# Side-chain substitutions in a minibinder for ribosomal protein bS6

The target is small ribosomal subunit protein bS6 from Bacillota.

Target sequence: MKYEMLYLIDSSIAEDAREALIAKFEGLVASLGGKVLSTDKWGVKKLAYPIDYKSDAFYVLMTFEADGSSIKELDRVCGITDGVLRRMITKAN

Starting binder sequence: MNKEELLDAVSPEDRKEALAYAIIYGPLPQPELGGHPSEETRQALIKEFEEFIAEIQRRAEKRLQ

Modelled complex:
């Protein structure tokens, strides 16, 4: 099944730390038996309201294939990862 | 046109914009960390999302002509 995860990274962290987060989630998809199809870094965007006292965030869209049973674990890990302000996983066609 | 058909009918750029709106405007109100918007601000954000969806529907219909 094809999925998209859009996630928002604290824009104040260093570029190296941001790239490590991105690589972590790509690696997690692979470790769960999935396949990353693309990672699209949209860049910094202003937020319509503050999240964790932040007024902007770095947007990343990861497109991947995975088994539906893996989505809960991916969401859980993303949700407890420092530097990730929000995430949303949707099915893709 | 339902939401899935709409997302398939819009340009790739419009799809990305719609996802960017959904992650912010879809979970209102959601007090995880940080402050809550006022009720007036929350209602303004809901209206903005509804207007955005209407505009995306208009673009999709124009592309399908």
């Amino acid at each position: 099944m094809k999925y998209e995860m859009l996630y928002l990274i604290d824009s104040s962290i260093a570029e190296d730390a941001r790239e490590a987060l991105i690589a972590k989630f790509e690696g997690l998809v692979a470790s769960l038996g999935g396949k990353v199809l693309s990672t699209d870094k949209w860049g910094v965007k202003k937020l319509a309201y503050p999240i964790d006292y932040k007024s902007d965030a770095f947007y990343v869209l990861m497109t991947f294939e995975a088994d539906g049973s893996s989505i809960k674990e991916l969401d859980r890990v993303c949700g407890i990862t420092d530097g990730v302000l929000r995430r949303m996983i949707t099915k893709a066609n | 046109m339902n939401k899935e058909e709409l997302l398939d009918a819009v340009s790739p750029e419009d799809r990305k914009e719609a996802l960017a709106y959904a992650i912010i405007y879809g979970p209102l109100p959601q007090p995880e960390l940080g402050g809550h918007p006022s009720e007036e601000t929350r209602q303004a954000l809901i209206k903005e999302f509804e207007e955005f969806i209407a505009e995306i529907q208009r673009r999709a219909e124009k592309r399908l002509q």

Every structure and binding effect described here is a computer prediction, not a measurement.

## The second helix and the loop after it

Mutant 1. What happens when the binder takes Gly26 to Glu in its second helix and Gly34 to Val in the following loop?

Result: Predicted binding is improved, and both substitutions enter the parent sequence. Position 26 has no lasting contact with the target before or after. Gly34 grazes target Asp52 and Tyr53, while Val34 grazes only Tyr53. These contacts do not explain the gain, although replacing flexible glycines may steady the binder's fold.

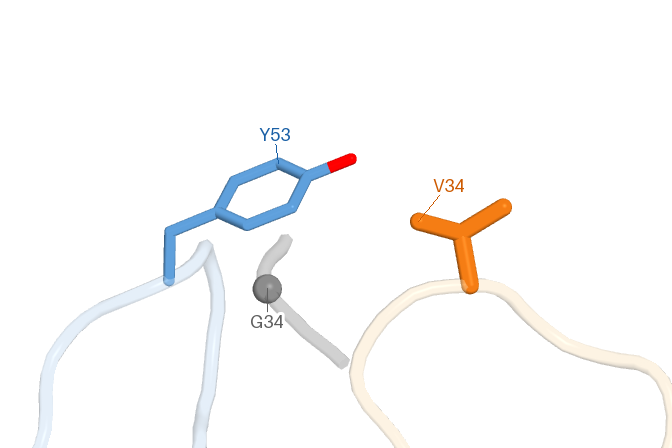
Gly34 to Val beside target Tyr53, with the old residue in gray, the new side chain in orange and the target in blue. Here and below, any dashes link polar atoms that lie close in one sampled model; the text follows the consensus of the predictions, so the two can differ.

Mutant 2. How does the binder fare with Leu19 to Ser and Leu28 to Phe, both in the second helix?

Result: It ranks far worse, so the parent sequence stands. Leu19 had rested against target Met88 and Thr90, and Leu28 against target Tyr49, but the mutant cannot be placed reliably on the target. Serine offers little nonpolar surface and phenylalanine needs more room than leucine, so either could be responsible.

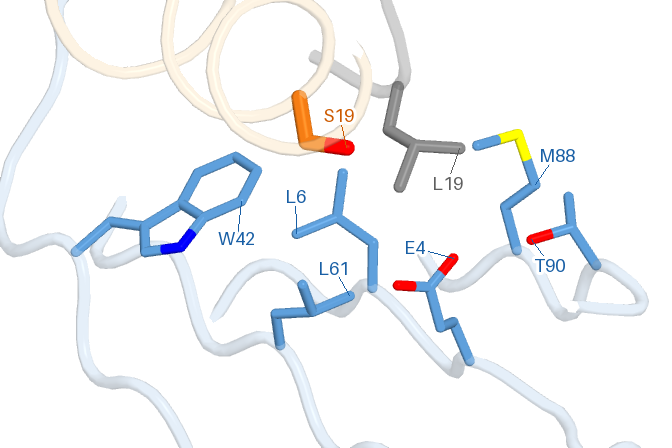
Leu19 to Ser, overlaid on the parent's pose, with target Leu6, Leu61, Met88 and Thr90.

Mutant 3. What is the effect of Ile24 to Gln alone, in the same helix?

Result: The predicted loss is large, and the substitution is dropped. Ile24 lies against target Tyr49 and also makes a backbone hydrogen bond to it. With glutamine, no convincing complex emerges. Glutamine has the same backbone groups, so the likely cause is a polar, flexible side chain where a branched hydrocarbon had met the ring.

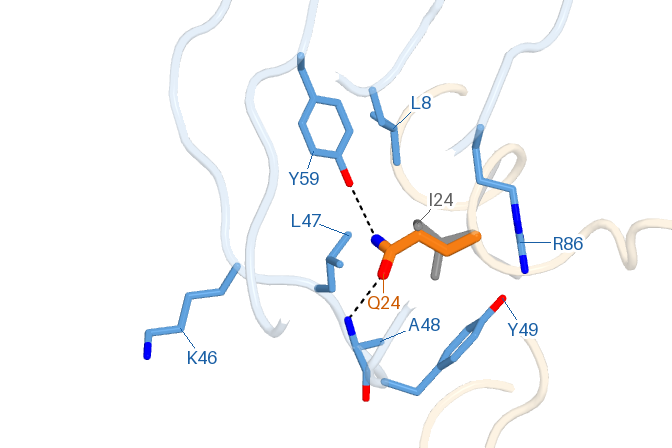
Ile24 to Gln among target Leu8, Leu47, Ala48, Tyr49 and Arg86.

Mutant 4. What follows from pairing Lys16 to Phe, also in the second helix, with Ile24 to Asp?

Result: This mutant is far inferior by the score and is set aside. In the parent sequence, Lys16 forms a salt bridge with target Asp40 and lies along target Trp42, while Ile24 meets target Tyr49. The mutant has no dependable bound position. Aspartate plausibly repeats glutamine's problem with a charge added, but its effect cannot be separated from that of Phe16.

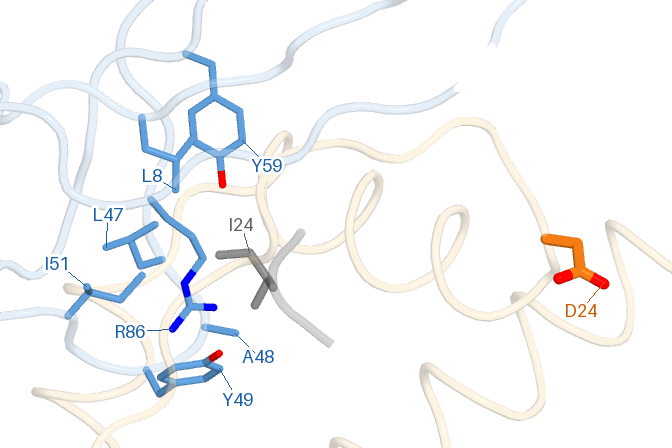
Ile24 to Asp, overlaid on the parent's pose, with target Leu8, Leu47, Tyr49 and Arg86.

## Facing the target's C-terminal strand and tail

Mutant 5. Does Asp8 to Ser, in the binder's first helix, alter the ranking?

Result: Predicted binding is essentially unchanged, and the parent sequence keeps Asp8. The aspartate touches and hydrogen-bonds to target Asn93, whereas serine finds no regular partner. Elsewhere, binder Lys3 and Leu7 gain contacts with target Met88 and Thr90, respectively, and binder Leu19 shifts from target Met88 to Leu61. Binder Lys16 loses its salt bridge to target Asp40. Either the lost contacts matter little or the new ones compensate.

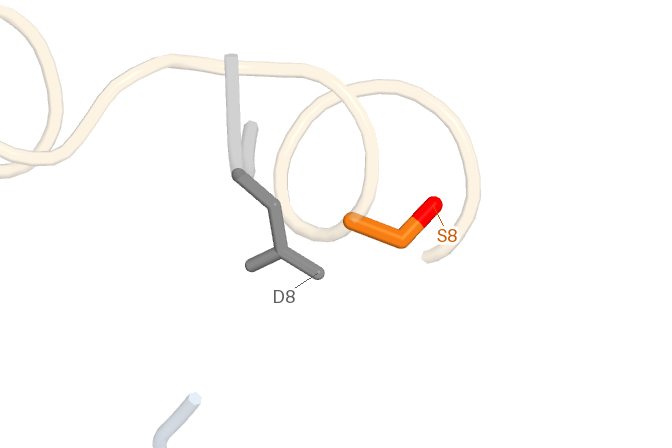
Asp8 to Ser, with the old binder overlaid on the new pose and no target residue near enough to draw.

Mutant 6. What does Ala22 to Tyr do in the second helix?

Result: The mutant is predicted to bind much more tightly and becomes the parent sequence. Both alanine and tyrosine contact target Met88, so the partner stays the same. An aromatic ring can cover much more of a methionine than a methyl group can, and it interacts favorably with sulfur, which probably accounts for the gain.

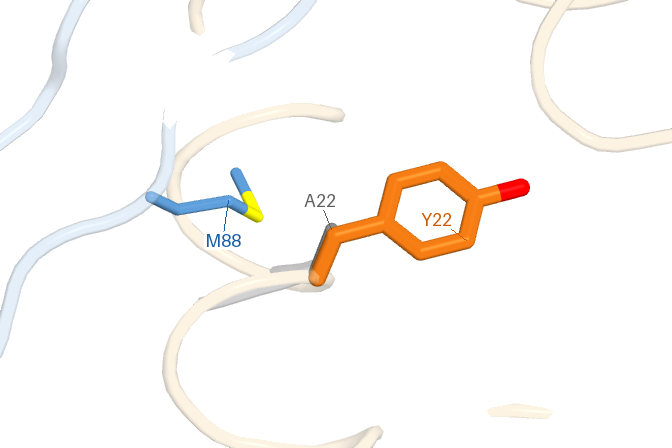
Ala22 to Tyr beside target Met88.

Mutant 7. How do Arg15 to Leu in the second helix and Leu45 to Val in the third affect the design?

Result: Predicted binding is sharply reduced, and neither is kept. Arg15 had pressed against target Glu4, formed a salt bridge with it and donated a hydrogen bond to the backbone of target Lys91. Leu45 only brushed target Ala48 and Tyr49. The mutant's placement is uncertain. Leucine can make neither of arginine's polar interactions, so position 15 is the likelier cause, though a smaller residue at 45 could also disturb the fold.

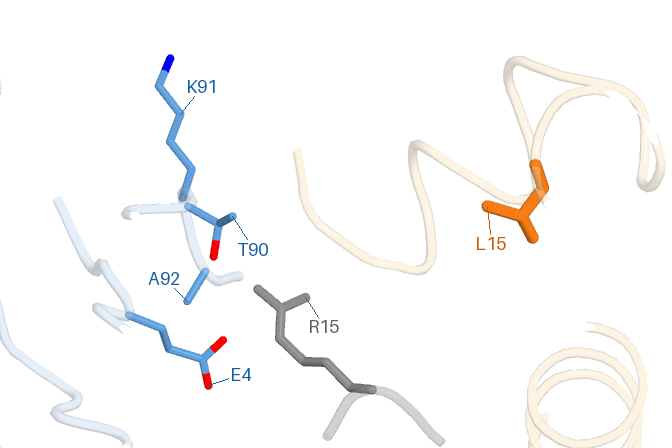
Arg15 to Leu, overlaid on the parent's pose, with target Glu4, Thr90, Lys91 and Ala92.

Mutant 8. Where does a binder with Lys16 to Ser and Tyr22 to Arg rank?

Result: It ranks far worse than the parent sequence, which is retained. No reliable complex is modelled. Serine is uncharged and probably too short to replace lysine against target Asp40 and Trp42, while arginine puts a charge where a ring had covered target Met88. Either substitution, or both, could account for the loss.

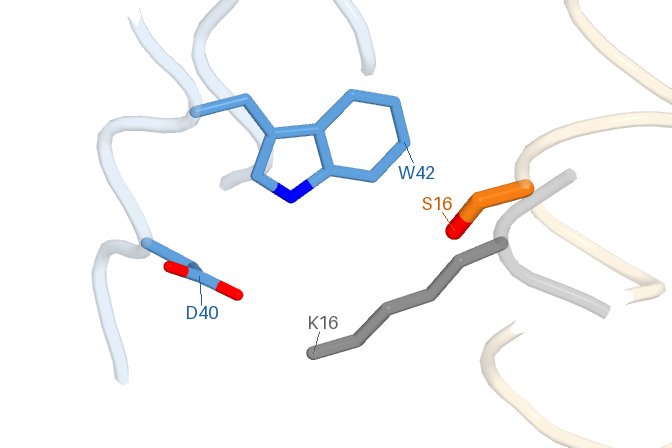
Lys16 to Ser, overlaid on the parent's pose, with target Asp40 and Trp42.

## The target's Tyr49 loop and neighboring sheet

Mutant 9. What comes of Pro37 to Leu in the binder's loop together with Ile56 to Met in its third helix?

Result: The pair brings a large predicted gain and joins the parent sequence. Leu37 contacts target Tyr49, as proline did, and neither residue at 56 engages the target consistently. The surroundings shift, however. Binder Val34 and His36 now meet Tyr49, and binder Ile24 adds a backbone hydrogen bond to target Arg86, while binder Pro27 leaves Arg86 and Pro29 leaves Tyr49. Removing a rigid proline may let the loop settle around the tyrosine, but Met56 could contribute through the fold.

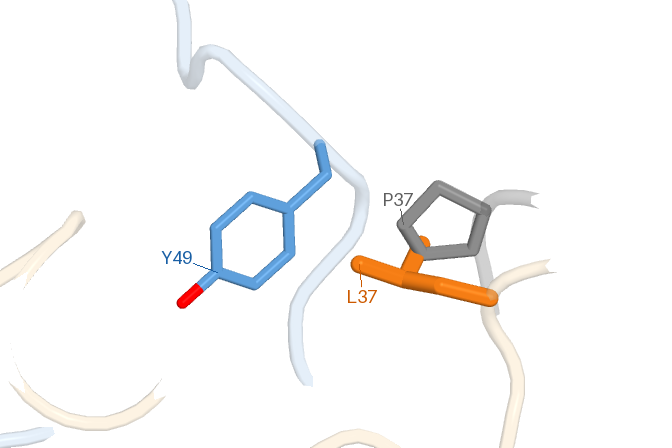
Pro37 to Leu beside target Tyr49.

Mutant 10. What if the binder takes Ile23 to Trp in the second helix and Leu37 to Met in the loop?

Result: It is predicted to bind much more weakly, and both substitutions are discarded. Ile23 nestles among target Leu6, Leu8, Arg86, Arg87 and Met88, with a backbone hydrogen bond to Arg86, and Leu37 touches target Tyr49. The mutant finds no well-defined position. Tryptophan is probably too large for this patch of sheet, although Met37 may share the blame.

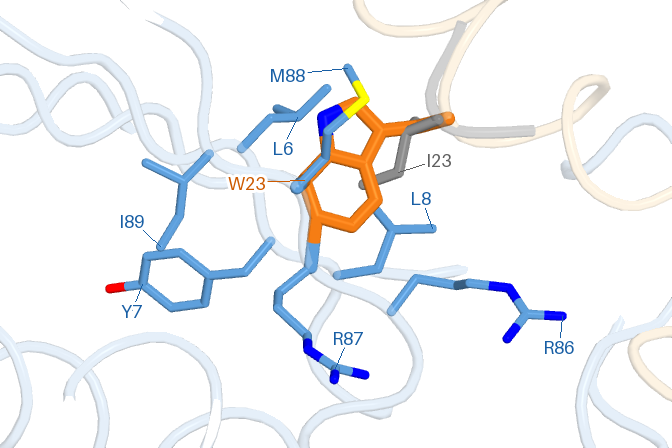
Ile23 to Trp among target Leu6, Leu8, Arg86, Arg87 and Met88.

## Along the first and second helices

Mutant 11. How does the binder respond to Lys3 to Ile and Glu4 to Asp in its first helix?

Result: The mutant is inferior by the score and is not carried forward. Lys3 had skimmed target Met88 and Thr90, and Ile3 sits more fully against Thr90. Binder position 4 trades a faint contact with target Lys91 for one with Thr90, and binder Asp8 loses its hydrogen bond to target Asn93. Both new residues favor helices less than those they replace, which may outweigh the added packing.

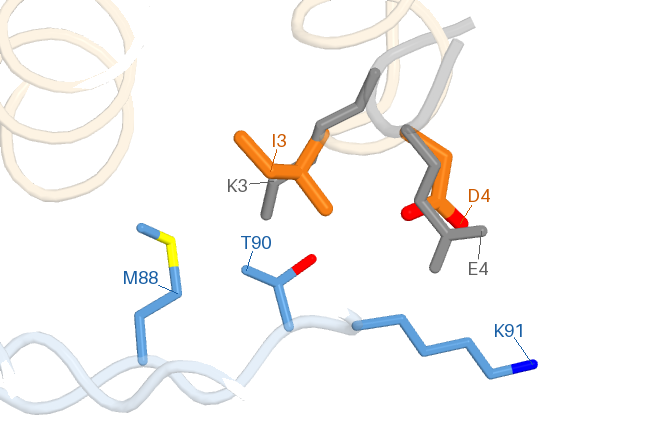
Lys3 to Ile and Glu4 to Asp near target Met88, Thr90 and Lys91.

Mutant 12. What is the outcome when Asp8 to Ser is combined with Ala20 to Trp in the second helix?

Result: Predicted binding is reduced, leaving the parent sequence in place. Ser8 keeps the hydrogen bond to target Asn93 this time. Ala20 scarcely reached target Leu6, Trp42 and Tyr59, whereas Trp20 lies against target Trp42, Lys45 and Tyr59 and hydrogen-bonds to Tyr59. Since Ser8 was neutral in an earlier parent, suspicion falls on the tryptophan, whose bulk may strain the fit despite its extra contacts.

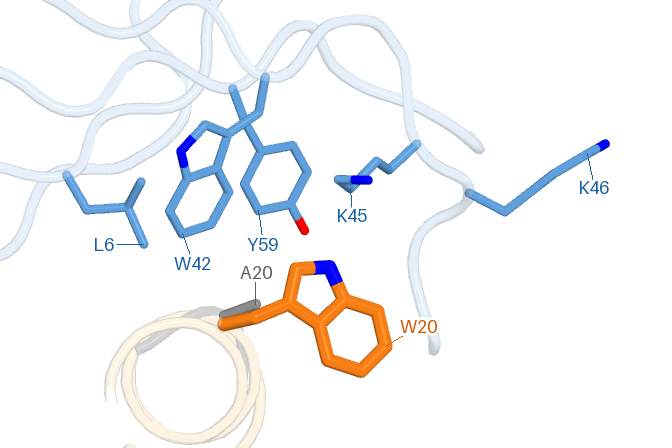
Ala20 to Trp among target Leu6, Trp42, Lys45 and Tyr59.

Mutant 13. What does Leu28 to Phe do on its own?

Result: It causes a large predicted loss, so Leu28 stays. Phenylalanine still contacts target Tyr49, but binder His36 loses its contact with that ring and binder Ile24 loses its backbone hydrogen bond to target Arg86. The larger, flatter side chain seems to displace its neighbors. It might also have been enough to spoil mutant 2, which leaves the importance of binder Leu19 unsettled.

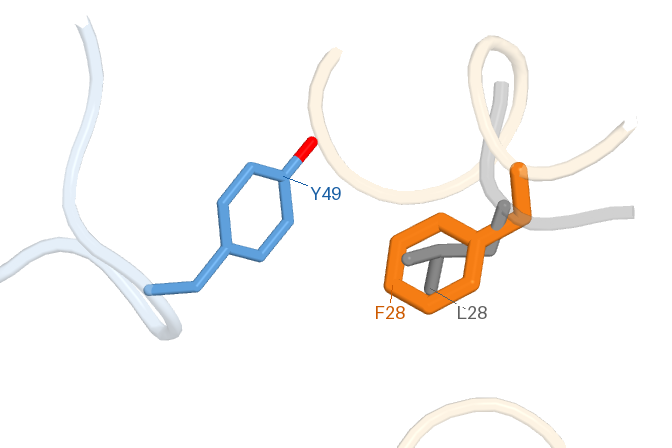
Leu28 to Phe beside target Tyr49.

Mutant 14. How does a binder with Lys3 to Val and Lys16 to Trp compare with the parent sequence?

Result: It ranks worse and is not adopted. Val3 rests on target Met88, which Lys3 had only grazed. Trp16 keeps contact with target Trp42 but cannot form the salt bridge to target Asp40. Binder Asp8 also loses its hydrogen bond to target Asn93, and binder His36 its contact with target Tyr49. The missing charge may contribute, but mutant 5 lost the same bridge at no net cost.

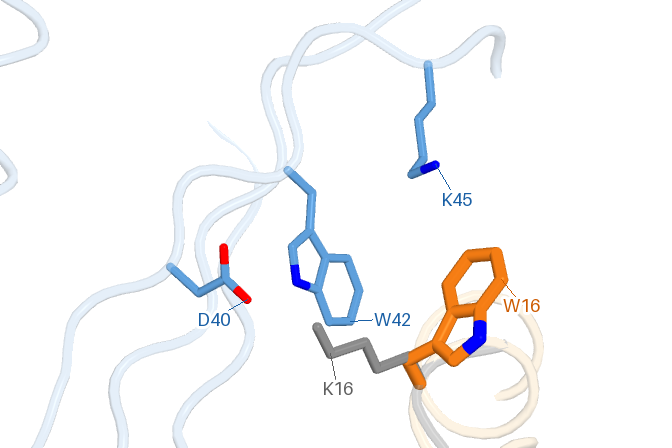
Lys16 to Trp near target Asp40, Trp42 and Lys45.

Mutant 15. What happens with Glu4 to Gln and Asp8 to Thr in the binder's first helix?

Result: The mutant ranks about level with the parent sequence, which is kept. Gln4 brushes target Lys91 as glutamate did, and Thr8 preserves the hydrogen bond to target Asn93 while also lying against it. Neither negative charge appears necessary here.

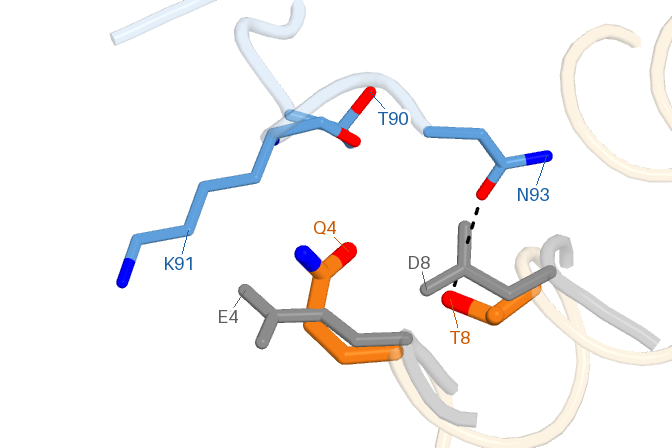
Asp8 to Thr and Glu4 to Gln near target Thr90, Lys91 and Asn93.

Mutant 16. What is the effect of Tyr22 to Trp alongside Ile23 to Asn?

Result: Predicted binding is greatly reduced, and the parent sequence stands. Tyr22 had covered target Met88 and Ile23 the adjoining patch around target Leu6 and Leu8, but the mutant yields no trustworthy bound structure. Asparagine's amide is probably a poor match for that largely nonpolar surface. Whether Trp22 alone would be tolerated is unknown.

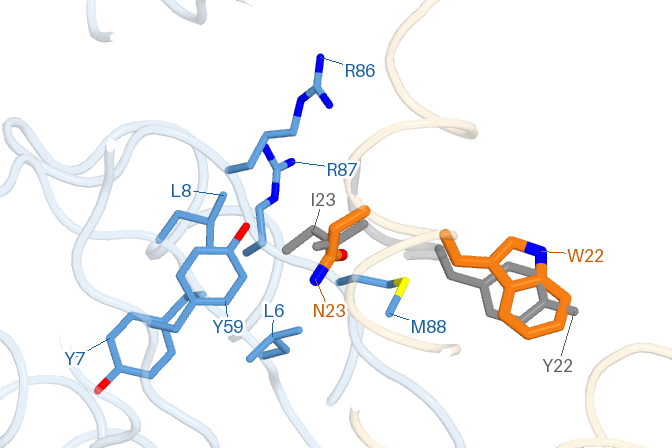
Ile23 to Asn and Tyr22 to Trp, overlaid on the parent's pose, with target Leu6, Leu8, Arg86 and Met88.

## The whole interface

The best design overall is mutant 9, which ranks far better than the start. It carries Ala22 to Tyr, Gly26 to Glu, Gly34 to Val, Pro37 to Leu and Ile56 to Met.

Final binder sequence: MNKEELLDAVSPEDRKEALAYYIIYEPLPQPELVGHLSEETRQALIKEFEEFIAEMQRRAEKRLQ

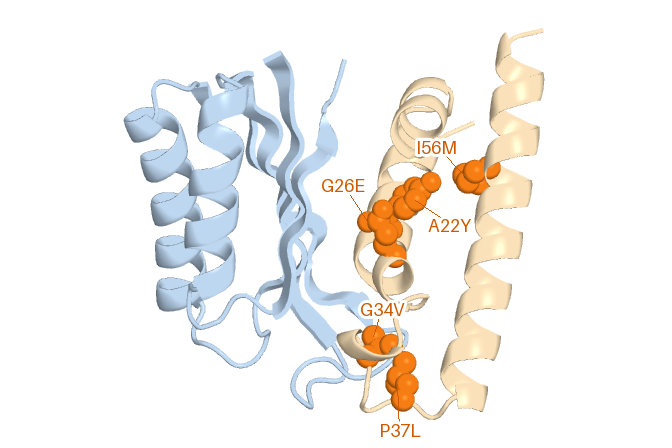
The final complex, with the target in pale blue, the binder in pale orange and the side chains that differ from the start as orange spheres.

The predictions favor a second helix that lays well-fitted nonpolar side chains on the target's sheet: isoleucine at 23 among target Leu6, Leu8 and Met88, and tyrosine at 22 joining binder Leu19 over Met88. Around target Tyr49 they favor branched aliphatic residues at 24 and 28, accompanied in the best design by binder Val34, His36, Leu37 and Leu45. The evidence is clearest for positions 22, 24 and 28, each of which was changed alone.

Nearby, the predictions favor keeping binder Arg15 and Lys16 opposite target Glu4 and Asp40, though each was changed only alongside another substitution. Binder positions 4 and 8 tolerate the neutral polar residues tried. For tighter predicted binding, avoid polar side chains at 24 and probably at 23, and avoid bulky aromatic rings at 28 and probably at 20 and 23.